The target is a phage tail assembly protein from Corynebacterium, or possibly one domain of it. Its site is a helical surface that mixes aliphatic and aromatic side chains with charged ones, mostly acidic. Every structure and binding outcome described here comes from prediction, and none from measurement.

Target sequence: MATFTLDSLREVVDKKYAPTVIEDGDTRYELPNILRLEKKKRDKIFDLIASIEGAIEDGDGEDFDAQLSIFSEIIETAEKNGNGKALVNNLDDPAMLLEVATSWMEASELGEAEL

The starting binder is a 125-residue nanobody: EVQLVESGGGLVQPGGSLRLSCAASGVPKSFNVMGWFRQAPGKGREFVATHRTIPPNERTNYADSVKGRFTISRDNAGNSVYLQMNSLRAEDTAVYYCLFVHIIDYLRNPDPQYWGQGTQVTVSS

Modelled complex:
Amino acid sequence: MATFTLDSLREVVDKKYAPTVIEDGDTRYELPNILRLEKKKRDKIFDLIASIEGAIEDGDGEDFDAQLSIFSEIIETAEKNGNGKALVNNLDDPAMLLEVATSWMEASELGEAEL
Amino acid sequence: EVQLVESGGGLVQPGGSLRLSCAASGVPKSFNVMGWFRQAPGKGREFVATHRTIPPNERTNYADSVKGRFTISRDNAGNSVYLQMNSLRAEDTAVYYCLFVHIIDYLRNPDPQYWGQGTQVTVSS
């Protein structure tokens, strides 16, 4: 039988749904687990992902630069400290953007899997 | 490695029903799309239905030609997707293919979509 105090419950949730963090000198970028984002941000990210998926439904190709732009906007939206634009400007290498997006999505799946 | 195995196809009369299944292995549970496309002889592959899972949301989409007749669903574990096909018509005759895509693969894979081998559906008197 699991018994929590509110503080122990917060500690469990904070560990289980940890943010993806990027540090650049004195600047800390935080991408919270998708389940911990405000509804408005989650809804916007959902719409952005839906725009990627339009090609799936049409059975047609992809535009890599358009996809990069959409993923950049997802990461910008998820950043909680008002530094999202600065972060995506620093992720101008597609490999860096891919690594951040992959890490954030994997962390968000982990939180979902443990519910 | 993603693997997709379709089943449930067959011969059915117009107005009948079939339920297709696609068992997936090696798939992440979230940020993905599973679904169904179909290909009639001599035609291109055409969209039928998708089920997308982006936490905490799950949403479905359907081709206009199947709305109200077909229902896509996904099991609790997210490893299988189903297509319930009702009120079948001759024009629904096709090979039905299961689709899987993880959203990030649009950035890292020139061919991001995974396809099953297909299951034949034939609607004939």

Numbering is sequential along each chain, without an antibody scheme. At the outset, binder Phe31 in CDR1 lies against a largely nonpolar patch around target Trp104, and CDR2 gathers around target Phe46. CDR3 covers target Phe71 and its neighbours, while the framework reaches target Ile56 and Glu57. All swaps are in the binder. Each mutant is made from and compared with the reference, the best design so far, which is initially the starting nanobody.

The mutant p.Tyr106Asn/p.Leu107Ile underperforms in silico. In the reference, binder Tyr106 rests on target Ile52, Ile56 and Gln67, and binder Leu107 on target Phe64, Gln67, Leu68 and Phe71. The mutant cannot be placed reliably, so its contacts are unknown. Replacing a ring with a small amide and moving the adjacent side chain's branch point may spoil the nonpolar fit of CDR3.

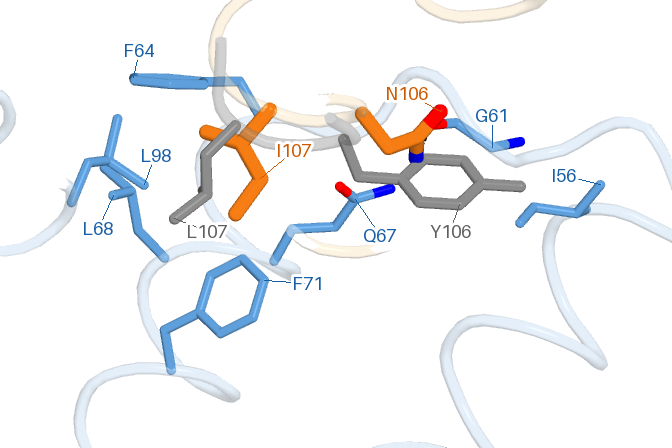
Binder p.Tyr106Asn/p.Leu107Ile beside target Ile56, Phe64, Gln67 and Phe71, with old side chains gray, new ones orange and target residues blue. Only one of the repeated predictions is pictured each time, with dashes for its possible hydrogen bonds; the text follows the consensus of the predictions, so the two can differ.

The pair p.Phe31Gly/p.Asn57Asp is expected to hurt. Binder Phe31 normally meets target Ile34, Ile49, Trp104, Met105 and Ser108, while binder Asn57 touches target Phe46. No dependable complex emerges after the swaps. Glycine removes the ring entirely, and aspartate brings negative charge toward an acidic surface; either could be responsible.

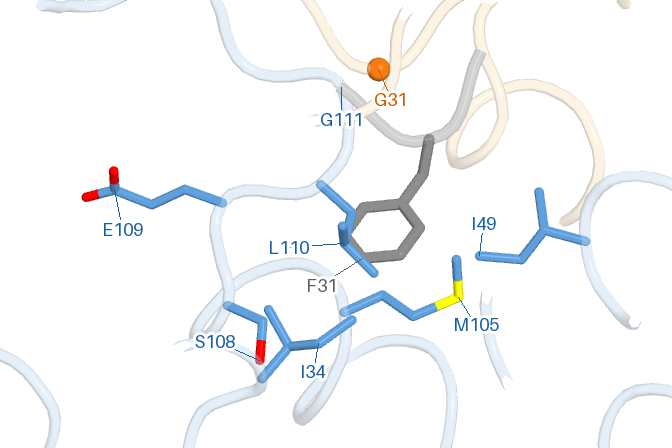
Binder p.Phe31Gly with target Ile34, Ile49, Met105 and Ser108.

With p.Phe31Glu/p.Arg52Val, the nanobody underperforms in silico. Binder Arg52 in CDR2 lies along target Phe46 and Ala50 and forms a salt bridge with target Glu53. Valine cannot supply that bridge, and glutamate puts a charge where binder Phe31 has mostly nonpolar neighbours. Both explanations are tentative because the mutant's position is uncertain.

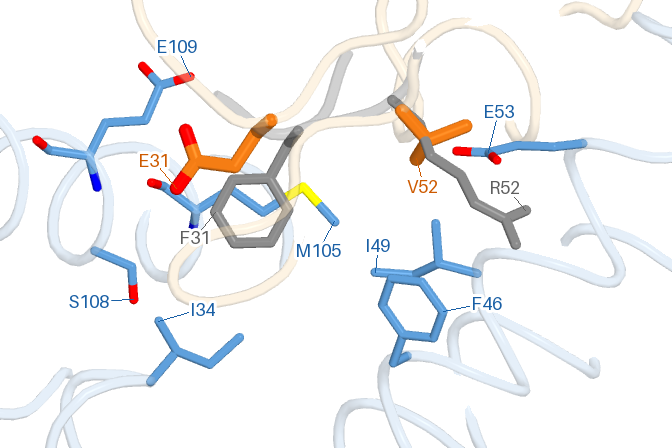
Binder p.Phe31Glu/p.Arg52Val, laid onto the reference pose, with target Ile34, Phe46, Glu53 and Met105.

The swaps p.Phe31Met/p.Thr53Ala are expected to hurt, and they leave the binding geometry unresolved. Methionine is hydrophobic, but may not reproduce the flat face that binder Phe31 offers its patch. Binder Thr53 has no stable target contact, though it could help shape CDR2.

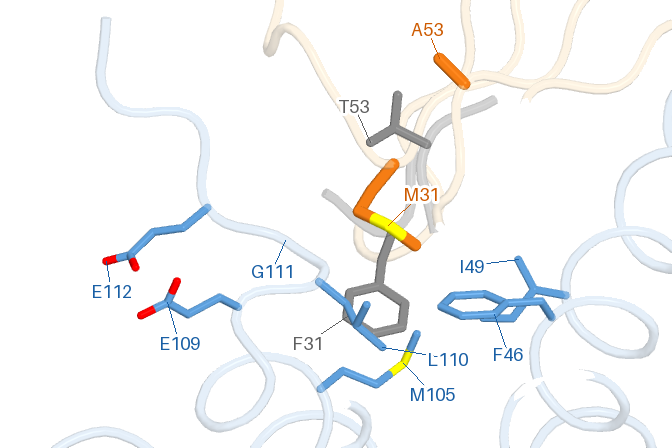
Binder p.Phe31Met/p.Thr53Ala with target Phe46, Ile49, Met105 and Glu109.

In silico, p.Thr50Pro/p.Ile104Leu underperforms. Binder Thr50 only grazes target Glu57, whereas binder Ile104 sits against target Phe71, Leu98 and Ala101. The new side chains have no trustworthy placement. Proline may distort the backbone leading into CDR2, or the different branching of leucine may fit less well.

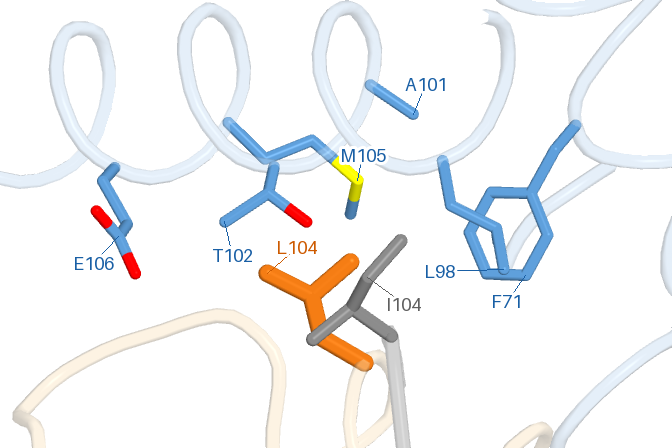
Binder p.Ile104Leu near target Phe71, Leu98, Ala101 and Met105.

Combining p.Ile54Asn/p.His102Pro is expected to hurt. Binder Ile54 covers target Phe46 and Ile49, and binder His102 lightly brushes target Met105 and Glu109. The mutant finds no convincing orientation. A polar amide plausibly suits those hydrocarbon partners less than isoleucine does, while proline could bend CDR3 just ahead of its packing residues.

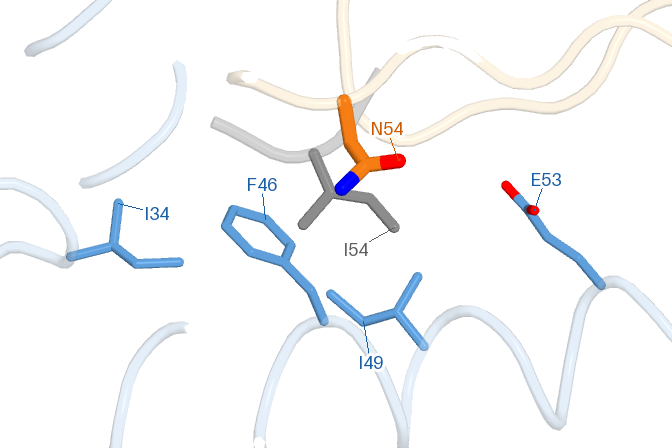
Binder p.Ile54Asn with target Ile34, Phe46, Ile49 and Glu53.

The mutant p.Pro28Val/p.Phe31Pro underperforms in silico. Binder Pro28 has only a glancing contact with target Glu109, in contrast to the broad footprint of binder Phe31. Moving the proline within CDR1 removes the aromatic ring and probably reshapes the loop, although the new complex is too uncertain to show how.

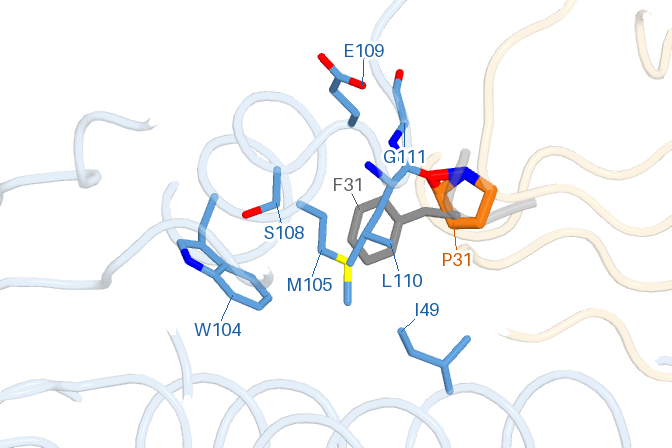
Binder p.Phe31Pro beside target Ile49, Trp104, Met105 and Glu109.

Introducing p.Ser30Leu/p.Tyr106Pro is expected to hurt. In the reference, binder Ser30 contacts target Glu109, including through a backbone hydrogen bond, and binder Tyr106 reaches target Ile52, Ile56 and Gln67. Replacement contacts cannot be assigned. As with asparagine at 106, losing the ring may matter, but the stiffness of proline or the bulk of leucine could also contribute.

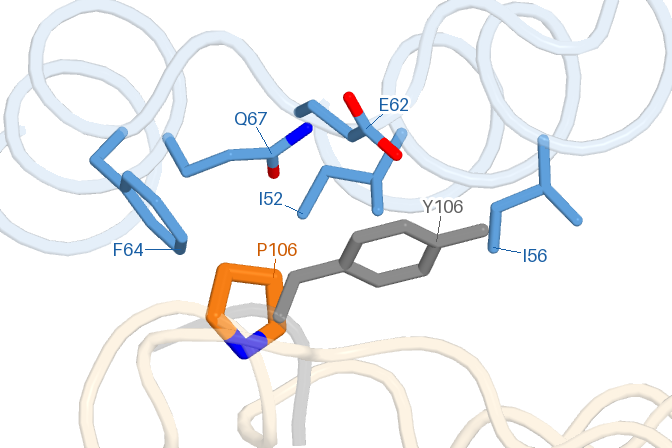
Binder p.Tyr106Pro with target Ile52, Ile56, Phe64 and Gln67.

The combination p.Phe31Tyr/p.Asn57Ser underperforms in silico and yields no credible docking arrangement. Tyrosine keeps the ring but adds a hydroxyl, which the patch around target Ile49 and Trp104 may not accommodate. Serine also shortens the side chain facing target Phe46, so the loss cannot be assigned to tyrosine alone.

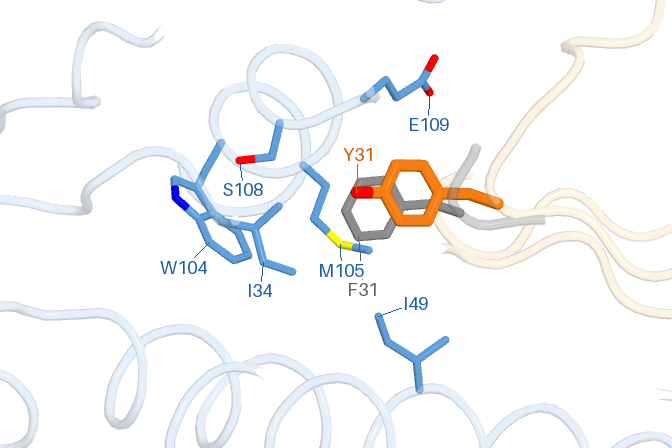
Binder p.Phe31Tyr among target Ile34, Ile49, Trp104 and Met105.

Together, p.Val33Lys/p.Gln113Leu are expected to hurt. Binder Val33 presses against target Ile56, which binder Gln113 scarcely reaches. The mutant's interface is undefined, but a long, charged lysine seems a poor substitute for a compact hydrophobic contact. The starting nanobody remains the reference.

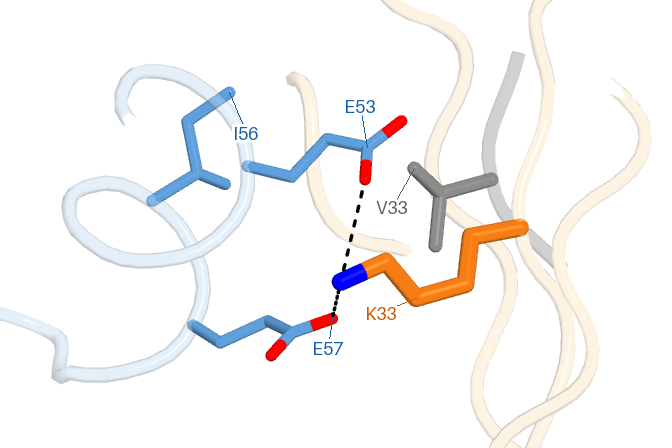
Binder p.Val33Lys near target Glu53, Ile56 and Glu57.

The mutant p.Arg59Thr/p.Pro112Glu performs about level with the reference in silico and is not retained. Binder Thr59 gives up the arginine's contact with target Phe46, and binder position 112 has no lasting contact before or after. Elsewhere, binder His102 gains a hydrogen bond to target Glu109, and binder Ile104 reaches target Glu106 and Glu109. Binder Phe31 and Pro55 leave target Ile34, and binder Ser30 stops packing against target Glu109. These gains and losses may cancel.

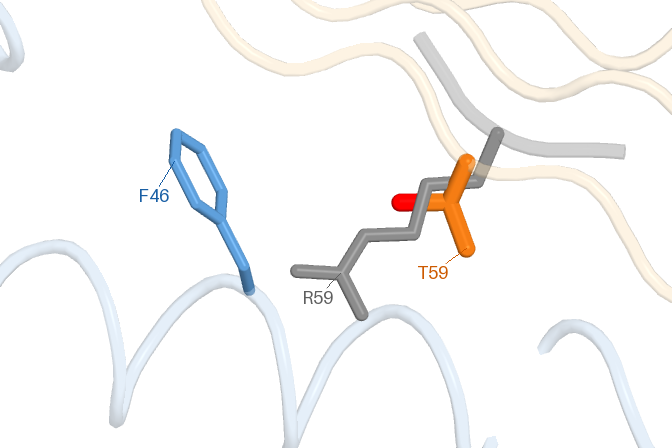
Binder p.Arg59Thr beside target Phe46.

With p.Lys29Asn/p.Pro55Leu, the nanobody outperforms the reference in silico and takes its place. Like the lysine before it, binder Asn29 skims target Glu109, and it also brushes target Ala113. Binder Pro55 rests on target Ile34 and Leu35, whereas leucine only grazes target Leu35 and Glu112. Packing also disappears between binder Arg52 and target Ala50, and between binder Arg59 and target Phe46. These contacts do not explain the improvement.

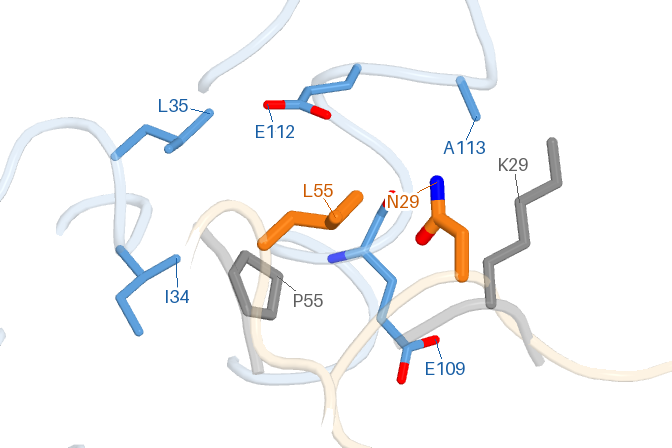
Binder p.Lys29Asn/p.Pro55Leu with target Ile34, Leu35, Glu109, Glu112 and Ala113.

On this background, p.Leu55Met/p.Arg108Gln is expected to hurt severely. Binder Leu55 is marginal to the interface, while binder Arg108 lies against target Leu98, presumably through its hydrocarbon stem. The shorter glutamine might lose that contact, but without a reliable model of the mutant the size of the drop is unexplained.

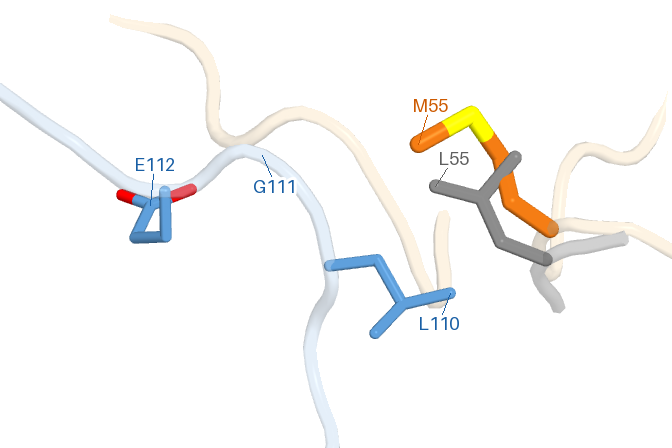
Binder p.Leu55Met near target Leu110, Gly111 and Glu112.

The mutant p.Arg52Thr/p.Gln113Ile outperforms the reference in silico by a wide margin, and both swaps carry forward. Binder Arg52 forms a salt bridge with target Glu53 and a hydrogen bond to the backbone of target Phe46. Threonine instead hydrogen-bonds to Glu53 while still packing against it, and binder Arg59 takes over the backbone bond. Binder Ile113 lacks even the glutamine's faint contact with target Ile56.

Farther away, binder Phe31 trades target Ile49 for Glu109, and binder Ile104 leaves target Ala101. Target Glu57 gains packing from binder Phe37 but loses its hydrogen bond with binder Asn61. A small polar residue at 52 may make room for Arg59, although neither swap is tested alone.

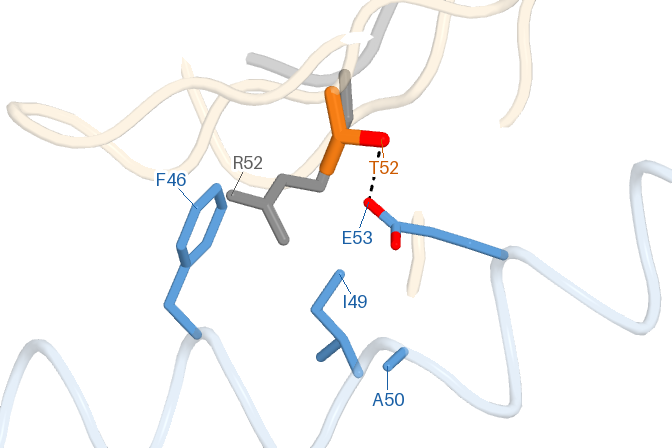
Binder p.Arg52Thr with target Phe46, Ile49, Ala50 and Glu53.

In silico, p.Arg59Ile/p.Leu107Val underperforms heavily. Binder Ile59 still touches target Phe46, but loses the arginine's hydrogen bond to that backbone and its salt bridge with target Glu53. Binder Val107 keeps the leucine's partners, target Phe64, Gln67, Leu68, Phe71 and Leu98. Binder Thr50 and Asn61 gain hydrogen bonds and binder Phe31 regains target Ile49, while binder Phe37 and Arg108 lose packing.

The lost polar bonds of Arg59 are a plausible cause. Its earlier replacement by threonine is tolerated in a background where binder Arg52 supplies the salt bridge, so its importance may depend on position 52. Looser packing by valine cannot be excluded.

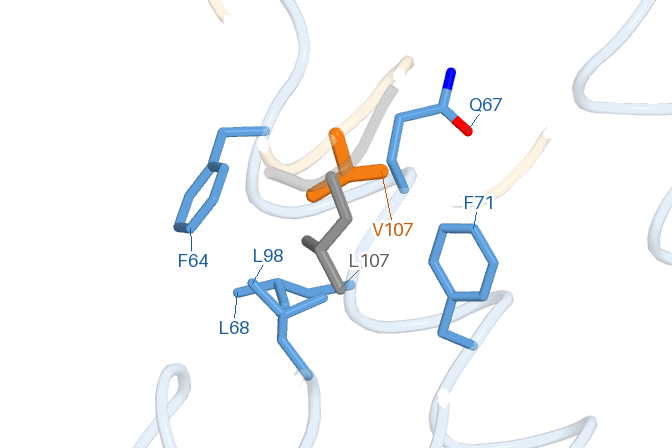
Binder p.Leu107Val among target Phe64, Gln67, Leu68, Phe71 and Leu98.

The pair p.Thr52Ser/p.Tyr106Phe is expected to help, and this mutant becomes the reference. Binder Ser52 preserves the hydrogen bond and packing with target Glu53 and adds contact with target Phe46. Binder Phe106 meets target Ile52, Ile56 and Gln67 just as tyrosine does, suggesting that the hydroxyl is dispensable. Binder Asn57 gains a hydrogen bond to target Asp43, while binder Phe37 and Ile103 reach target Ile56 and Met105, respectively. Trimming the two side chains may let the surfaces settle closer together.

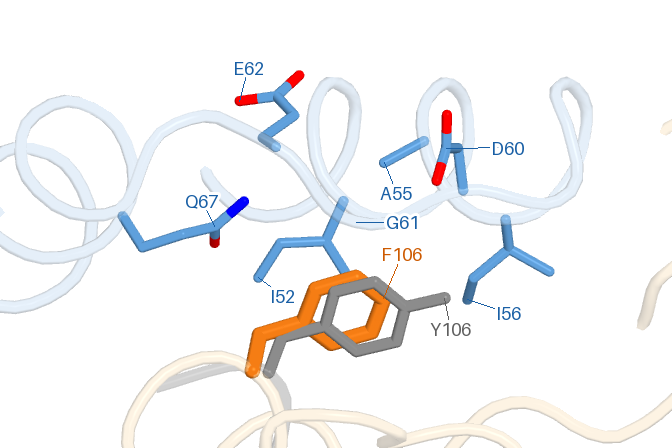
Binder p.Tyr106Phe with target Ile52, Ala55, Ile56 and Gln67.

This mutant is the best design overall. It carries p.Lys29Asn/p.Arg52Ser/p.Pro55Leu/p.Tyr106Phe/p.Gln113Ile relative to the start, which it far outperforms in silico, and its interface is predicted with confidence.

Final sequence: EVQLVESGGGLVQPGGSLRLSCAASGVPNSFNVMGWFRQAPGKGREFVATHSTILPNERTNYADSVKGRFTISRDNAGNSVYLQMNSLRAEDTAVYYCLFVHIIDFLRNPDPIYWGQGTQVTVSS

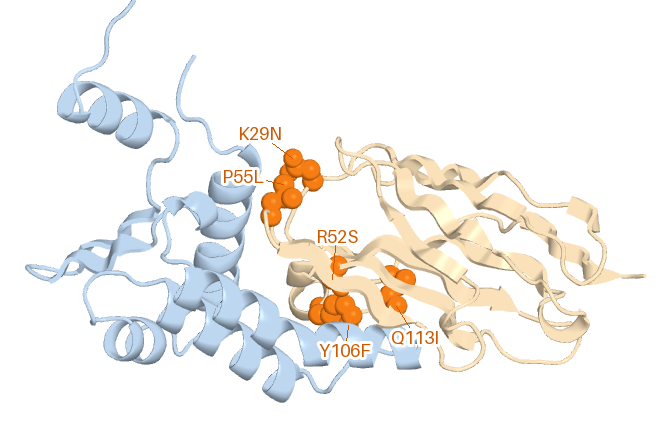
The whole final complex, with the target pale blue, the binder pale orange and side chains that differ from the start as orange spheres.

Against this target, the predictions favor broad hydrophobic coverage together with polar partners for its acidic residues. Binder Phe31 covers target Ile34, Trp104 and Met105, and binder Ile54 covers target Phe46 and Ile49. Binder Val33, Phe37, Leu99 and Val101 gather around target Ile56, joined by an aromatic ring at binder position 106. Binder Ile103, Ile104 and Leu107 supply branched side chains for target Phe71, with binder Arg108 against target Leu98. In CDR2, the favored arrangement is a small hydroxyl residue at binder position 52, hydrogen-bonded to target Glu53, alongside binder Arg59, which bonds to the backbone of target Phe46 and bridges to target Asp47 and Glu53.

The predictions disfavor mutants that replace binder Phe31, remove the ring at 106, put polar or charged residues at 33 or 54, shorten Arg108, or remove Arg59 once position 52 is small. New prolines in the binding loops fare poorly, as do even conservative aliphatic swaps at 104 and 107. Because all swaps come in pairs, these preferences are firmer for the combinations than for any single residue.